# Mutating an antibody Fv against dihydroneopterin aldolase

The target is dihydroneopterin aldolase from Sphingomonadaceae.

Target sequence: MPLQLKAAADRRPAAAVEPRRIEMTQKIIVRDIRLAADIGVYAHEIGRLQALTVHVALQVLAQKSDRLADTIDYNVIVAHASALATQRIDLIETFAQRLALACLDHPPVLEVEVQVEKPGALANGMASAQVVMKAL

Starting Fv, with heavy (HC) and light (LC) chains each numbered sequentially: VH: QVQLVQSGAEVKKPGSSVKVSCKASGGSLLLYETSWVRQAPGQGLEWMGGILHFLGTTNYAQKFQGRVTITADESSAYMELSSLRSEDTAVYYCATGHILSPGNTFTYWGQGTLVTVSS VL: DIQMTQSPSTLSASVGDRVTITCRASQNINKYLAWYQQKPGKAPNLLIYKASTLHTGVPSRFSGSGSGTEFTLTISSLQPDDLATYYCQQFLREPTFGQGTKVEVK

Co-folded model of the target and the binder:
């Protein structure tokens, strides 16, 4: 090896210990997305906006630079959820599936977890749906 | 900006089957739902069914349940209609929309495929 | 099925006329209605979705209104290029289309 370990690309001495290999995954978590959506299957629900609370967790590839283009913009996640909220969707399970698909279609994303809470779904209790999707 | 190209016209005999293809030019349909809509000569539009490309989940109009099979891959959708009758003579369109589009609208349409059923 | 009924079935008008097409649903579909234009020999094109929102690239002379069971498509000043058949379509449930309104330019 060159005795000149001061090359611009190598900042460690030539006799330095071999770097440990590390594996890193990163999560981006967007919580408490509050939406008004036309959701539910019953006649009294159709056409009436209901509150949904949405949580999204993304496992992403670790980026090598401090650039937005090398990761996913969390504002994009909120935009996906907002777009879905403008649709008529019968089931919170379907809402969760479509949001997870939209988020997974971004190249750095390895896994998506979506939770959709419908607090007004039951007279007693709350209904929630959760979807996990992994890129294979 | 999705461009859909369908397979060519077909002439079929009663009792046979037809399979029509629909391919996205240079793109992915994974986040799209593709539907098949037909139009008999001089008549209106009739939805037959659709498929969400990513999950392969299908929904069929009750009129066609049991005779239509819709399949898909990343860039294409396929519709097979069996037990053909003369009243199945129509132009068959594929139409697609992004899962994030407001409402389940048919945003992009193929050019249509004429299927003629005659003895 | 939600049945969609359009009126009139055929309409003749002069260039510059205001044209109104009505679409009625057999049950309340809120605003979940789209309008399509089909020119002779061509595939349909999306004009309006969610009753009143103009699709990108559609001329501003087209507008939509209504909710519930009654909807209208209006062409404020008919152009020769508007010769077509127009279809409404509900998307609250399994998609169904109106029977169409053929617009002829005198």
């Amino acid at each position: 090896m060159p005795l000149q370990l001061k090359a611009a690309a190598d900042r460690r001495p030539a006799a330095a210990v071999e770097p440990r290999r590390i594996e890193m995954t990163q999560k981006i978590i967007v919580r408490d997305i509050r939406l008004a959506a036309d959701i539910g299957v019953y006649a009294h629900e159709i056409g009436r906006l209901q509150a949904l609370t949405v949580h999204v967790a993304l496992q992403v590839l670790a980026q090598k630079s401090d650039r937005l283009a090398d990761t996913i913009d969390y504002n994009v996640i909120v935009a996906h959820a907002s777009a879905l909220a403008t649709q008529r969707i019968d089931l919170i399970e379907t809402f969760a599936q479509r949001l997870a698909l939209a988020c997974l279609d971004h190249p750095p994303v390895l896994e998506v977890e979506v939770q959709v809470e419908k607090p007004g779904a039951l007279a007693n209790g709350m209904a929630s749906a959760q979807v996990v999707m992994k890129a294979l | 900006q999705v461009q859909l190209v369908q397979s060519g016209a077909e002439v079929k005999k009663p009792g046979s089957s037809v399979k029509v293809s629909c391919k996205a030019s240079g793109g992915s349909l994974l986040l799209y739902e593709t539907s098949w809509v037909r139009q008999a000569p001089g008549q209106g539009l009739e939805w037959m069914g659709g498929i969400l490309h990513f999950l392969g989940t299908t929904n069929y109009a009750q009129k066609f349940q049991g005779r239509v099979t819709i399949t898909a891959d990343e860039s294409s959708a396929y519709m097979e209609l069996s037990s053909l009758r003369s009243e199945d003579t129509a132009v068959y369109y594929c139409a697609t929309g992004h899962i994030l589009s407001p409402g389940n609208t048919f945003t992009y349409w193929g050019q249509g495929t004429l299927v003629t059923v005659s003895s | 099925d939600i049945q969609m009924t359009q009126s009139p079935s055929t309409l003749s008008a002069s260039v510059g006329d205001r044209v109104t097409i009505t679409c009625r649903a057999s049950q309340n579909i809120n605003k979940y209605l789209a309008w399509y234009q089909q020119k002779p020999g061509k595939a349909p094109n999306l004009l309006i979705y969610k009753a009143s929102t103009l699709h990108t690239g559609v001329p501003s002379r087209f507008s939509g209104s209504g909710s519930g069971t009654e909807f209208t498509l209006t062409i404020s000043s008919l152009q020769p290029d508007d010769l077509a058949t127009y279809y409404c379509q509900q998307f609250l449930r399994e998609p169904t289309f109106g029977q169409g309104t053929k617009v002829e330019v005198k």

Every structure and outcome here is predicted, and none is measured.

## Trial 1

Problem: In the starting design, our reference, HC Phe54 rests on target Leu101, while LC Tyr32 hydrogen-bonds to target Asp38 and lies against Arg88. Does HC p.Phe54Leu / LC p.Tyr32Trp affect binding at all?

Solution: Yes, it is predicted to weaken it. No reliable pose emerges. Tryptophan is bulkier and lacks tyrosine's hydroxyl, but either mutation could be responsible.

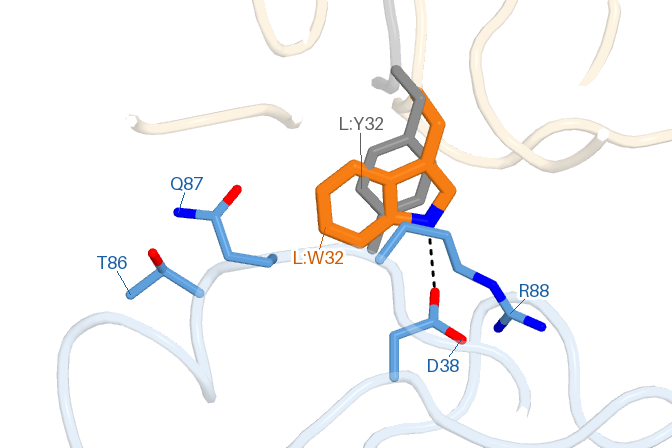
LC p.Tyr32Trp near target Asp38 and Arg88, with the old side chain gray, the new one orange and target residues blue. Dashes in these pictures mark polar contacts in a single prediction; the text goes by what most predictions agree on, which may be fewer bonds.

## Trial 2

Problem: LC Leu92 touches target Ile46 and Arg88. Summarise the consequence of LC p.Leu92Ala.

Solution: Predicted binding is essentially unaltered, and the reference stays. Alanine keeps only the Ile46 contact, but new contacts elsewhere may compensate, including LC Tyr32 against Ile46.

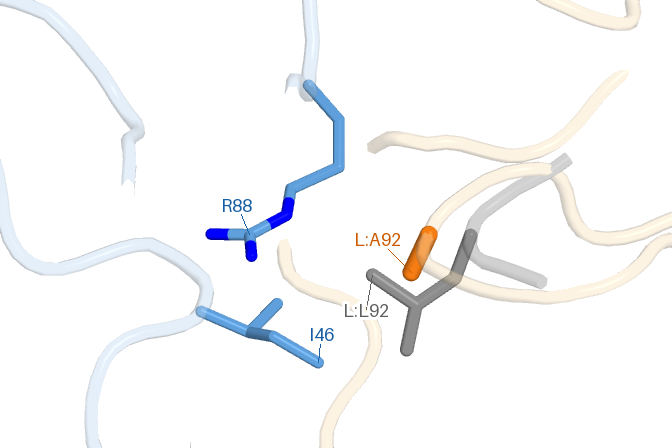
LC p.Leu92Ala with target Ile46 and Arg88.

## Trial 3

Problem: HC Leu30 makes no lasting target contact. Which binds more strongly, HC p.Leu30Arg or the reference?

Solution: The variant, by prediction, and it becomes the reference. Arg30 forms a salt bridge with Asp105 on a target helix, and LC Arg93 gains a hydrogen bond to the target's Val41 backbone. Either may help, as may simply replacing an idle leucine.

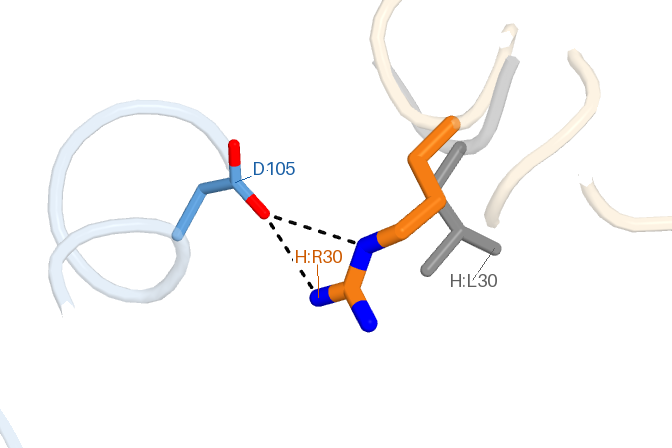
HC p.Leu30Arg with target Asp105.

## Trial 4

Problem: HC Leu31 sits against target Leu101, Ala102 and Asp105. How does HC p.Leu31Tyr look?

Solution: Poor; modelled binding deteriorates. Tyrosine trades Ala102 for target Leu104, hydrogen-bonding to its backbone. Meanwhile the HC Arg30 salt bridge disappears, and HC Ile99 leaves target Arg98. The larger ring probably displaces its neighbours.

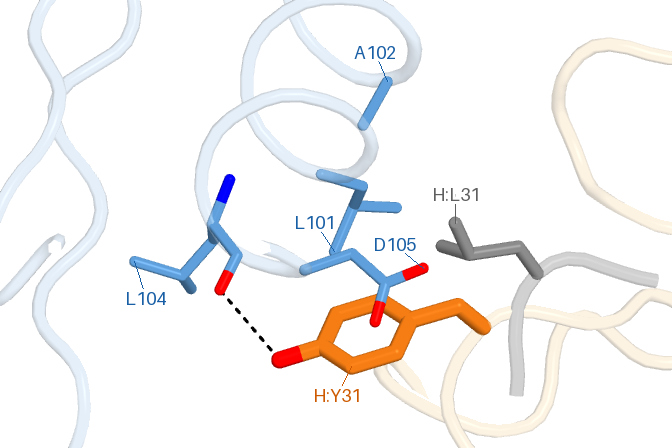
HC p.Leu31Tyr with target Leu101, Ala102, Leu104 and Asp105.

## Trial 5

Problem: HC Leu55 covers target Leu101, and HC Ser101 makes a backbone hydrogen bond to target Gln87. Tag HC p.Leu55Arg / HC p.Ser101Asp as better, worse or tie.

Solution: Worse, as computed. Asp101 keeps the backbone bond, whereas Arg55 leaves Leu101 and only grazes target Gln97. Lost hydrophobic contact is a plausible cause, though the aspartate's charge may also matter.

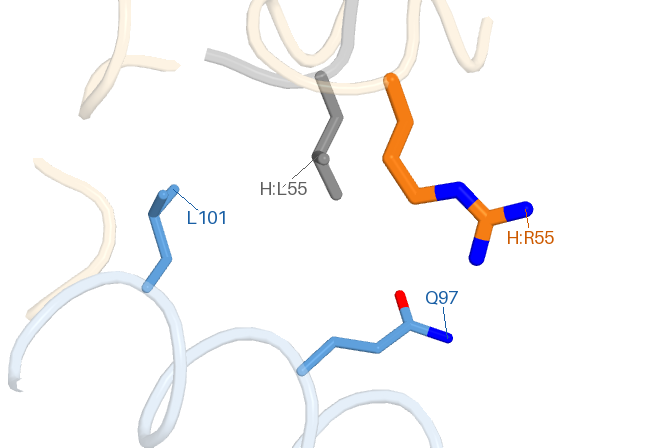
HC p.Leu55Arg with target Gln97 and Leu101.

## Trial 6

Problem: HC Pro102 brushes target Thr86 and Gln87, and LC Tyr32 engages target Asp38 and Arg88. Does HC p.Pro102Leu / LC p.Tyr32His change binding?

Solution: Yes, the prediction is weaker binding. Histidine keeps the Asp38 hydrogen bond and Arg88 contact but no longer packs against Asp38, and the leucine only skims Gln87. The smaller ring or the loss of proline's rigidity could be the cost.

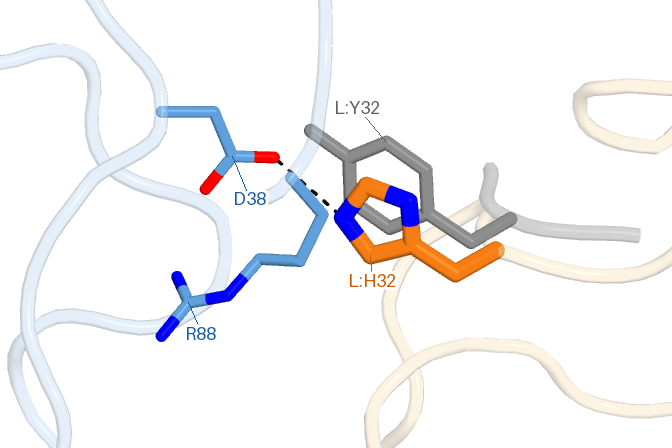
LC p.Tyr32His with target Asp38 and Arg88.

## Trial 7

Problem: LC Tyr32 lies against both acidic Asp38 and basic Arg88 of the target. Sum up the effect of LC p.Tyr32Arg alone.

Solution: Predicted binding is greatly reduced, with no dependable pose. Arginine could in principle pair with Asp38, but it removes the aromatic ring and brings positive charge near Arg88. Tyrosine's shape and neutral hydroxyl seem to suit this spot.

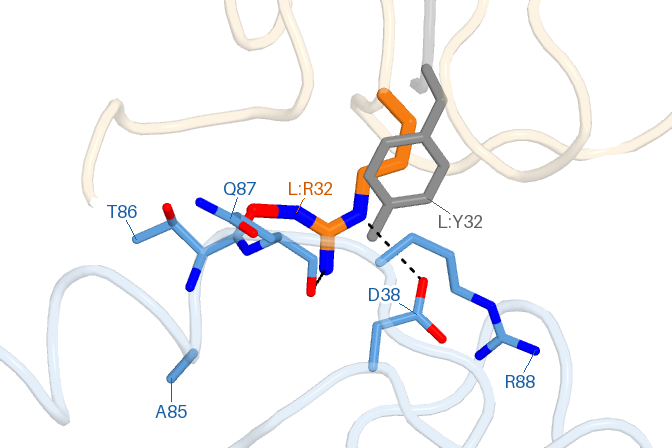
LC p.Tyr32Arg near target Asp38, Gln87 and Arg88.

## Trial 8

Problem: LC Asn30 touches target Gly47, and LC Leu92 touches target Ile46 and Arg88. Rank LC p.Asn30Ser / LC p.Leu92Ala against the reference.

Solution: The variant is predicted to be stronger and becomes the reference. Ser30, Ala92 and LC Arg93 all touch Ile46, and LC Asn28 hydrogen-bonds to its backbone. Smaller side chains may let this target loop settle closer. Ala92 alone tied earlier, which points to Ser30 or the combination.

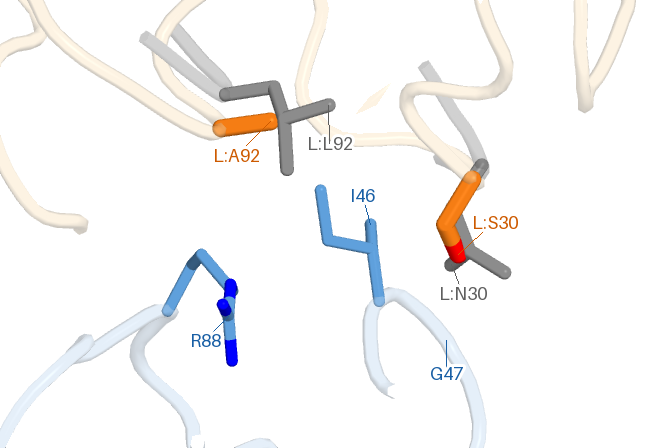
LC p.Asn30Ser / LC p.Leu92Ala with target Ile46, Gly47 and Arg88.

## Trial 9

Problem: HC Phe54 leans on target Leu101, while HC Gly97 has no stable target contact. What is the outlook for HC p.Phe54Gly / HC p.Gly97Arg?

Solution: Promising: computed binding improves, and both mutations enter the reference. Gly54 hardly reaches Leu101. Arg97 hydrogen-bonds to target Gln87 but sits near the like charge of target Arg98. This trial cannot apportion the credit.

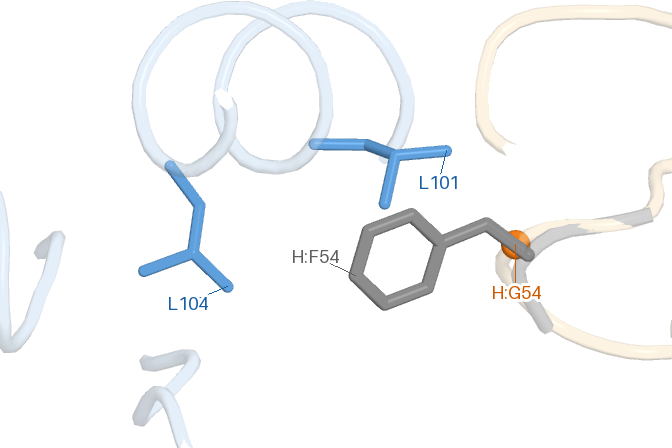
HC p.Phe54Gly with target Leu101 and Leu104.

## Trial 10

Problem: HC Leu100 nestles among target His80, Ala83, Leu84 and Ala102, and HC Asn104 hydrogen-bonds to the target's Arg88 backbone. Is HC p.Leu100Arg / HC p.Asn104Arg better, worse or a tie?

Solution: Far worse in the prediction, which finds no trustworthy pose. One arginine would enter a largely hydrophobic pocket and the other would approach Arg88. Either could be disruptive.

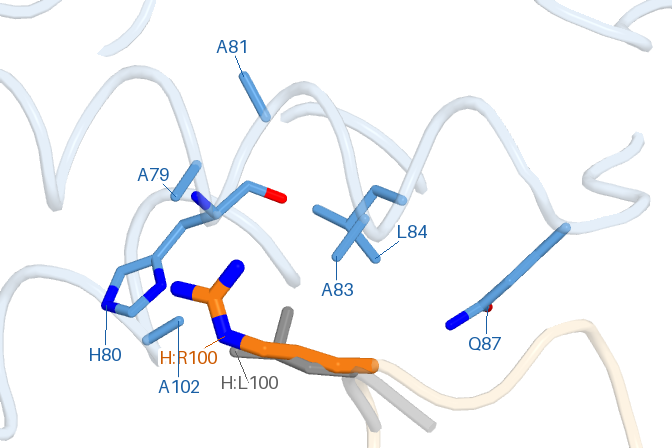
HC p.Leu100Arg, overlaid on the earlier design's pose, with target His80, Ala83, Leu84 and Ala102.

## Trial 11

Problem: HC Arg97 bonds to target Gln87, close to target Arg98. Does the reversion HC p.Arg97Gly do anything to binding?

Solution: Not really; it is predicted to be neutral, and the reference keeps Arg97. The hydrogen bond and the repulsion vanish together, perhaps cancelling. Gly54 therefore probably supplied the gain in trial 9, possibly through loop flexibility; its contacts offer no explanation.

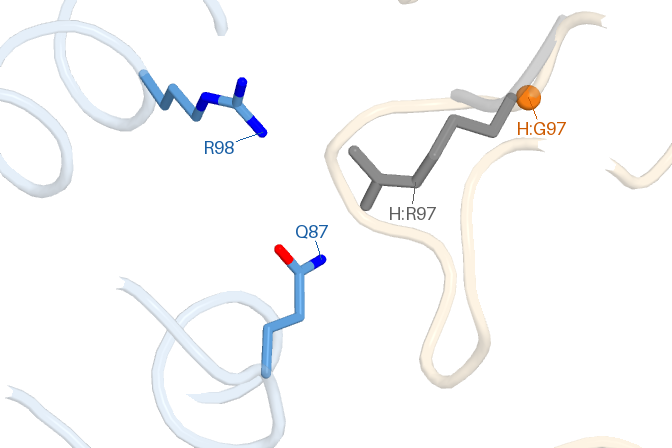
HC p.Arg97Gly with target Gln87 and Arg98.

## Trial 12

Problem: HC Arg30 pairs with target Asp105. Summarise what HC p.Arg30Ile does.

Solution: Modelled binding is about the same, so Arg30 stays. Isoleucine only brushes target Leu101 and Asp105, making the salt bridge look dispensable here. The contacts do not explain why isoleucine matches arginine when leucine, in an earlier design, did not.

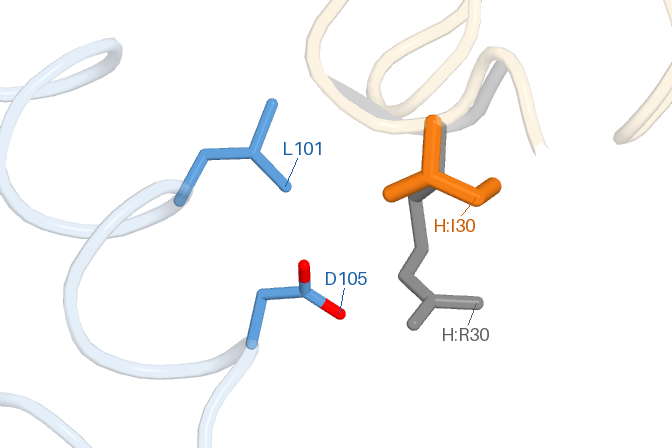
HC p.Arg30Ile with target Leu101 and Asp105.

## Trial 13

Problem: HC Leu31 contacts target Leu101, Ala102 and Asp105. LC Arg93, near target Arg88, forms a salt bridge with Asp90, bonds to the Val41 backbone and touches Ile46. Which is stronger, HC p.Leu31Tyr / LC p.Arg93Leu or the reference?

Solution: The reference, by a wide predicted margin. Leu93 touches Val41 and Ile46 but loses both polar bonds. Tyr31 again loses Ala102, and the HC Arg30 salt bridge and HC Leu55 contact with Leu101 also go. Tyr31 was unfavorable alone, so the cost of Leu93 itself is uncertain.

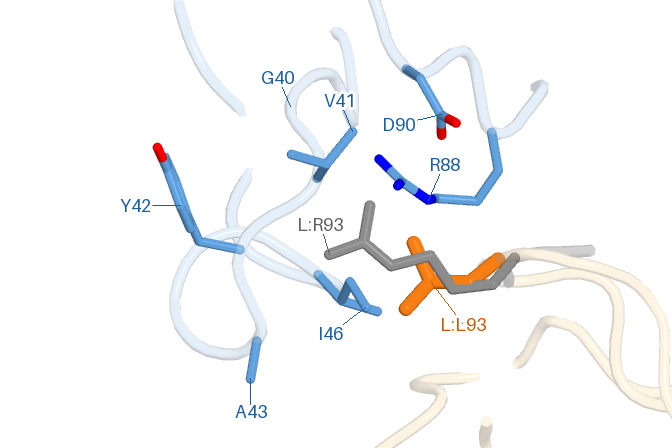
LC p.Arg93Leu with target Val41, Ile46, Arg88 and Asp90.

## Trial 14

Problem: HC Arg97 hydrogen-bonds to target Gln87, and LC Phe91 grazes target Arg88. How does HC p.Arg97His / LC p.Phe91Ala look?

Solution: Unremarkable, with predicted binding roughly unchanged and the reference retained. His97 makes no persistent contact, and Ala91 still grazes Arg88. Neither original side chain seems to contribute much.

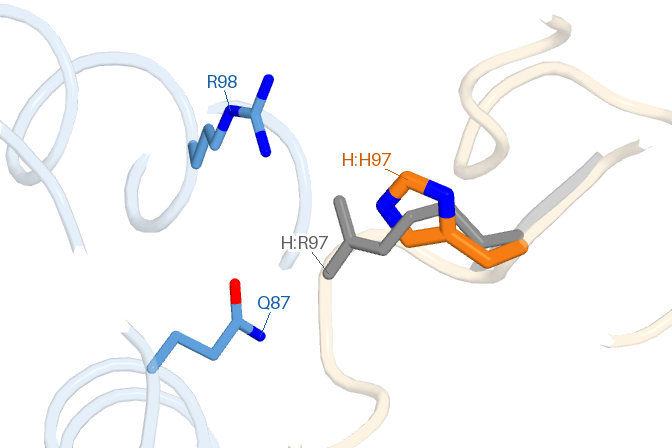
HC p.Arg97His with target Gln87 and Arg98.

## Trial 15

Problem: HC Leu100 fills the target's pocket of His80, Ala83, Leu84 and Ala102, and LC Ser30 touches target Ile46. Tag HC p.Leu100Asn / LC p.Ser30Phe as better, worse or tie.

Solution: Much worse, by prediction. Asn100 hydrogen-bonds to His80 and keeps Ala83 but loses Leu84 and Ala102. Phe30 touches Ile46 and Gly47, while LC Asn28, Tyr32 and Ala92 all lose Ile46. A polar group in the pocket and crowding at the loop may both contribute.

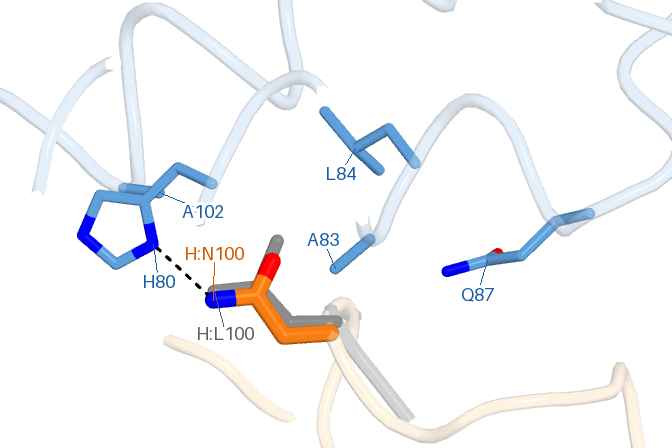
HC p.Leu100Asn with target His80, Ala83, Leu84 and Ala102.

## The best design

The reference from trial 9 is the best overall. It carries HC p.Leu30Arg / HC p.Phe54Gly / HC p.Gly97Arg / LC p.Asn30Ser / LC p.Leu92Ala, has a confidently modelled interface and is predicted to bind far better than the start.

Final sequence: VH: QVQLVQSGAEVKKPGSSVKVSCKASGGSLRLYETSWVRQAPGQGLEWMGGILHGLGTTNYAQKFQGRVTITADESSAYMELSSLRSEDTAVYYCATRHILSPGNTFTYWGQGTLVTVSS VL: DIQMTQSPSTLSASVGDRVTITCRASQNISKYLAWYQQKPGKAPNLLIYKASTLHTGVPSRFSGSGSGTEFTLTISSLQPDDLATYYCQQFAREPTFGQGTKVEVK

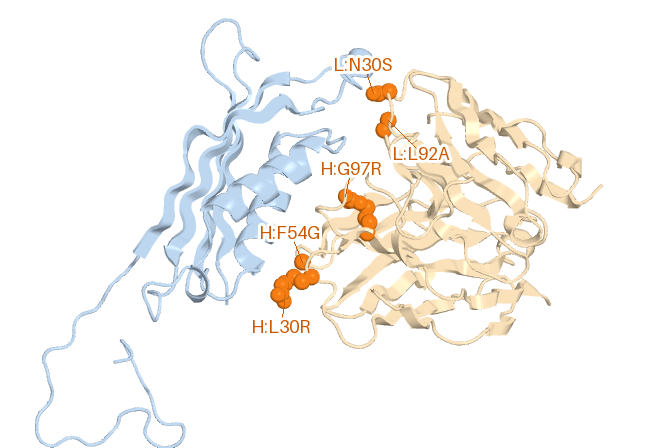
The final complex, with the target pale blue, the binder pale orange and side chains that differ from the start as orange spheres.

## What this target wants

On the target's helices, the predictions favor aliphatic side chains: HC Leu100 in the pocket by Leu84 and Ala102, and HC Leu31, Leu52 and Leu55 around Leu101. Glycine is preferred to phenylalanine at HC 54. HC 30 accepts arginine or isoleucine, and HC 97 is tolerant.

At the target's loops, they favor LC Tyr32 against Asp38 and Arg88, and small residues at LC 30 and 92 beside Ile46. The best model also pairs LC Arg93 with target Asp90 and HC Glu33 with target Arg98, while the HC Ile99 and Ser101 backbones bond to target Gln87. None of these bonds is tested in isolation.

The clearest mutations to avoid are tyrosine at HC 31 and arginine at LC 32. Polar or charged residues at HC 55 or 100, bulk at LC 30 and loss of LC Arg93 also look risky, though they appear only alongside other mutations.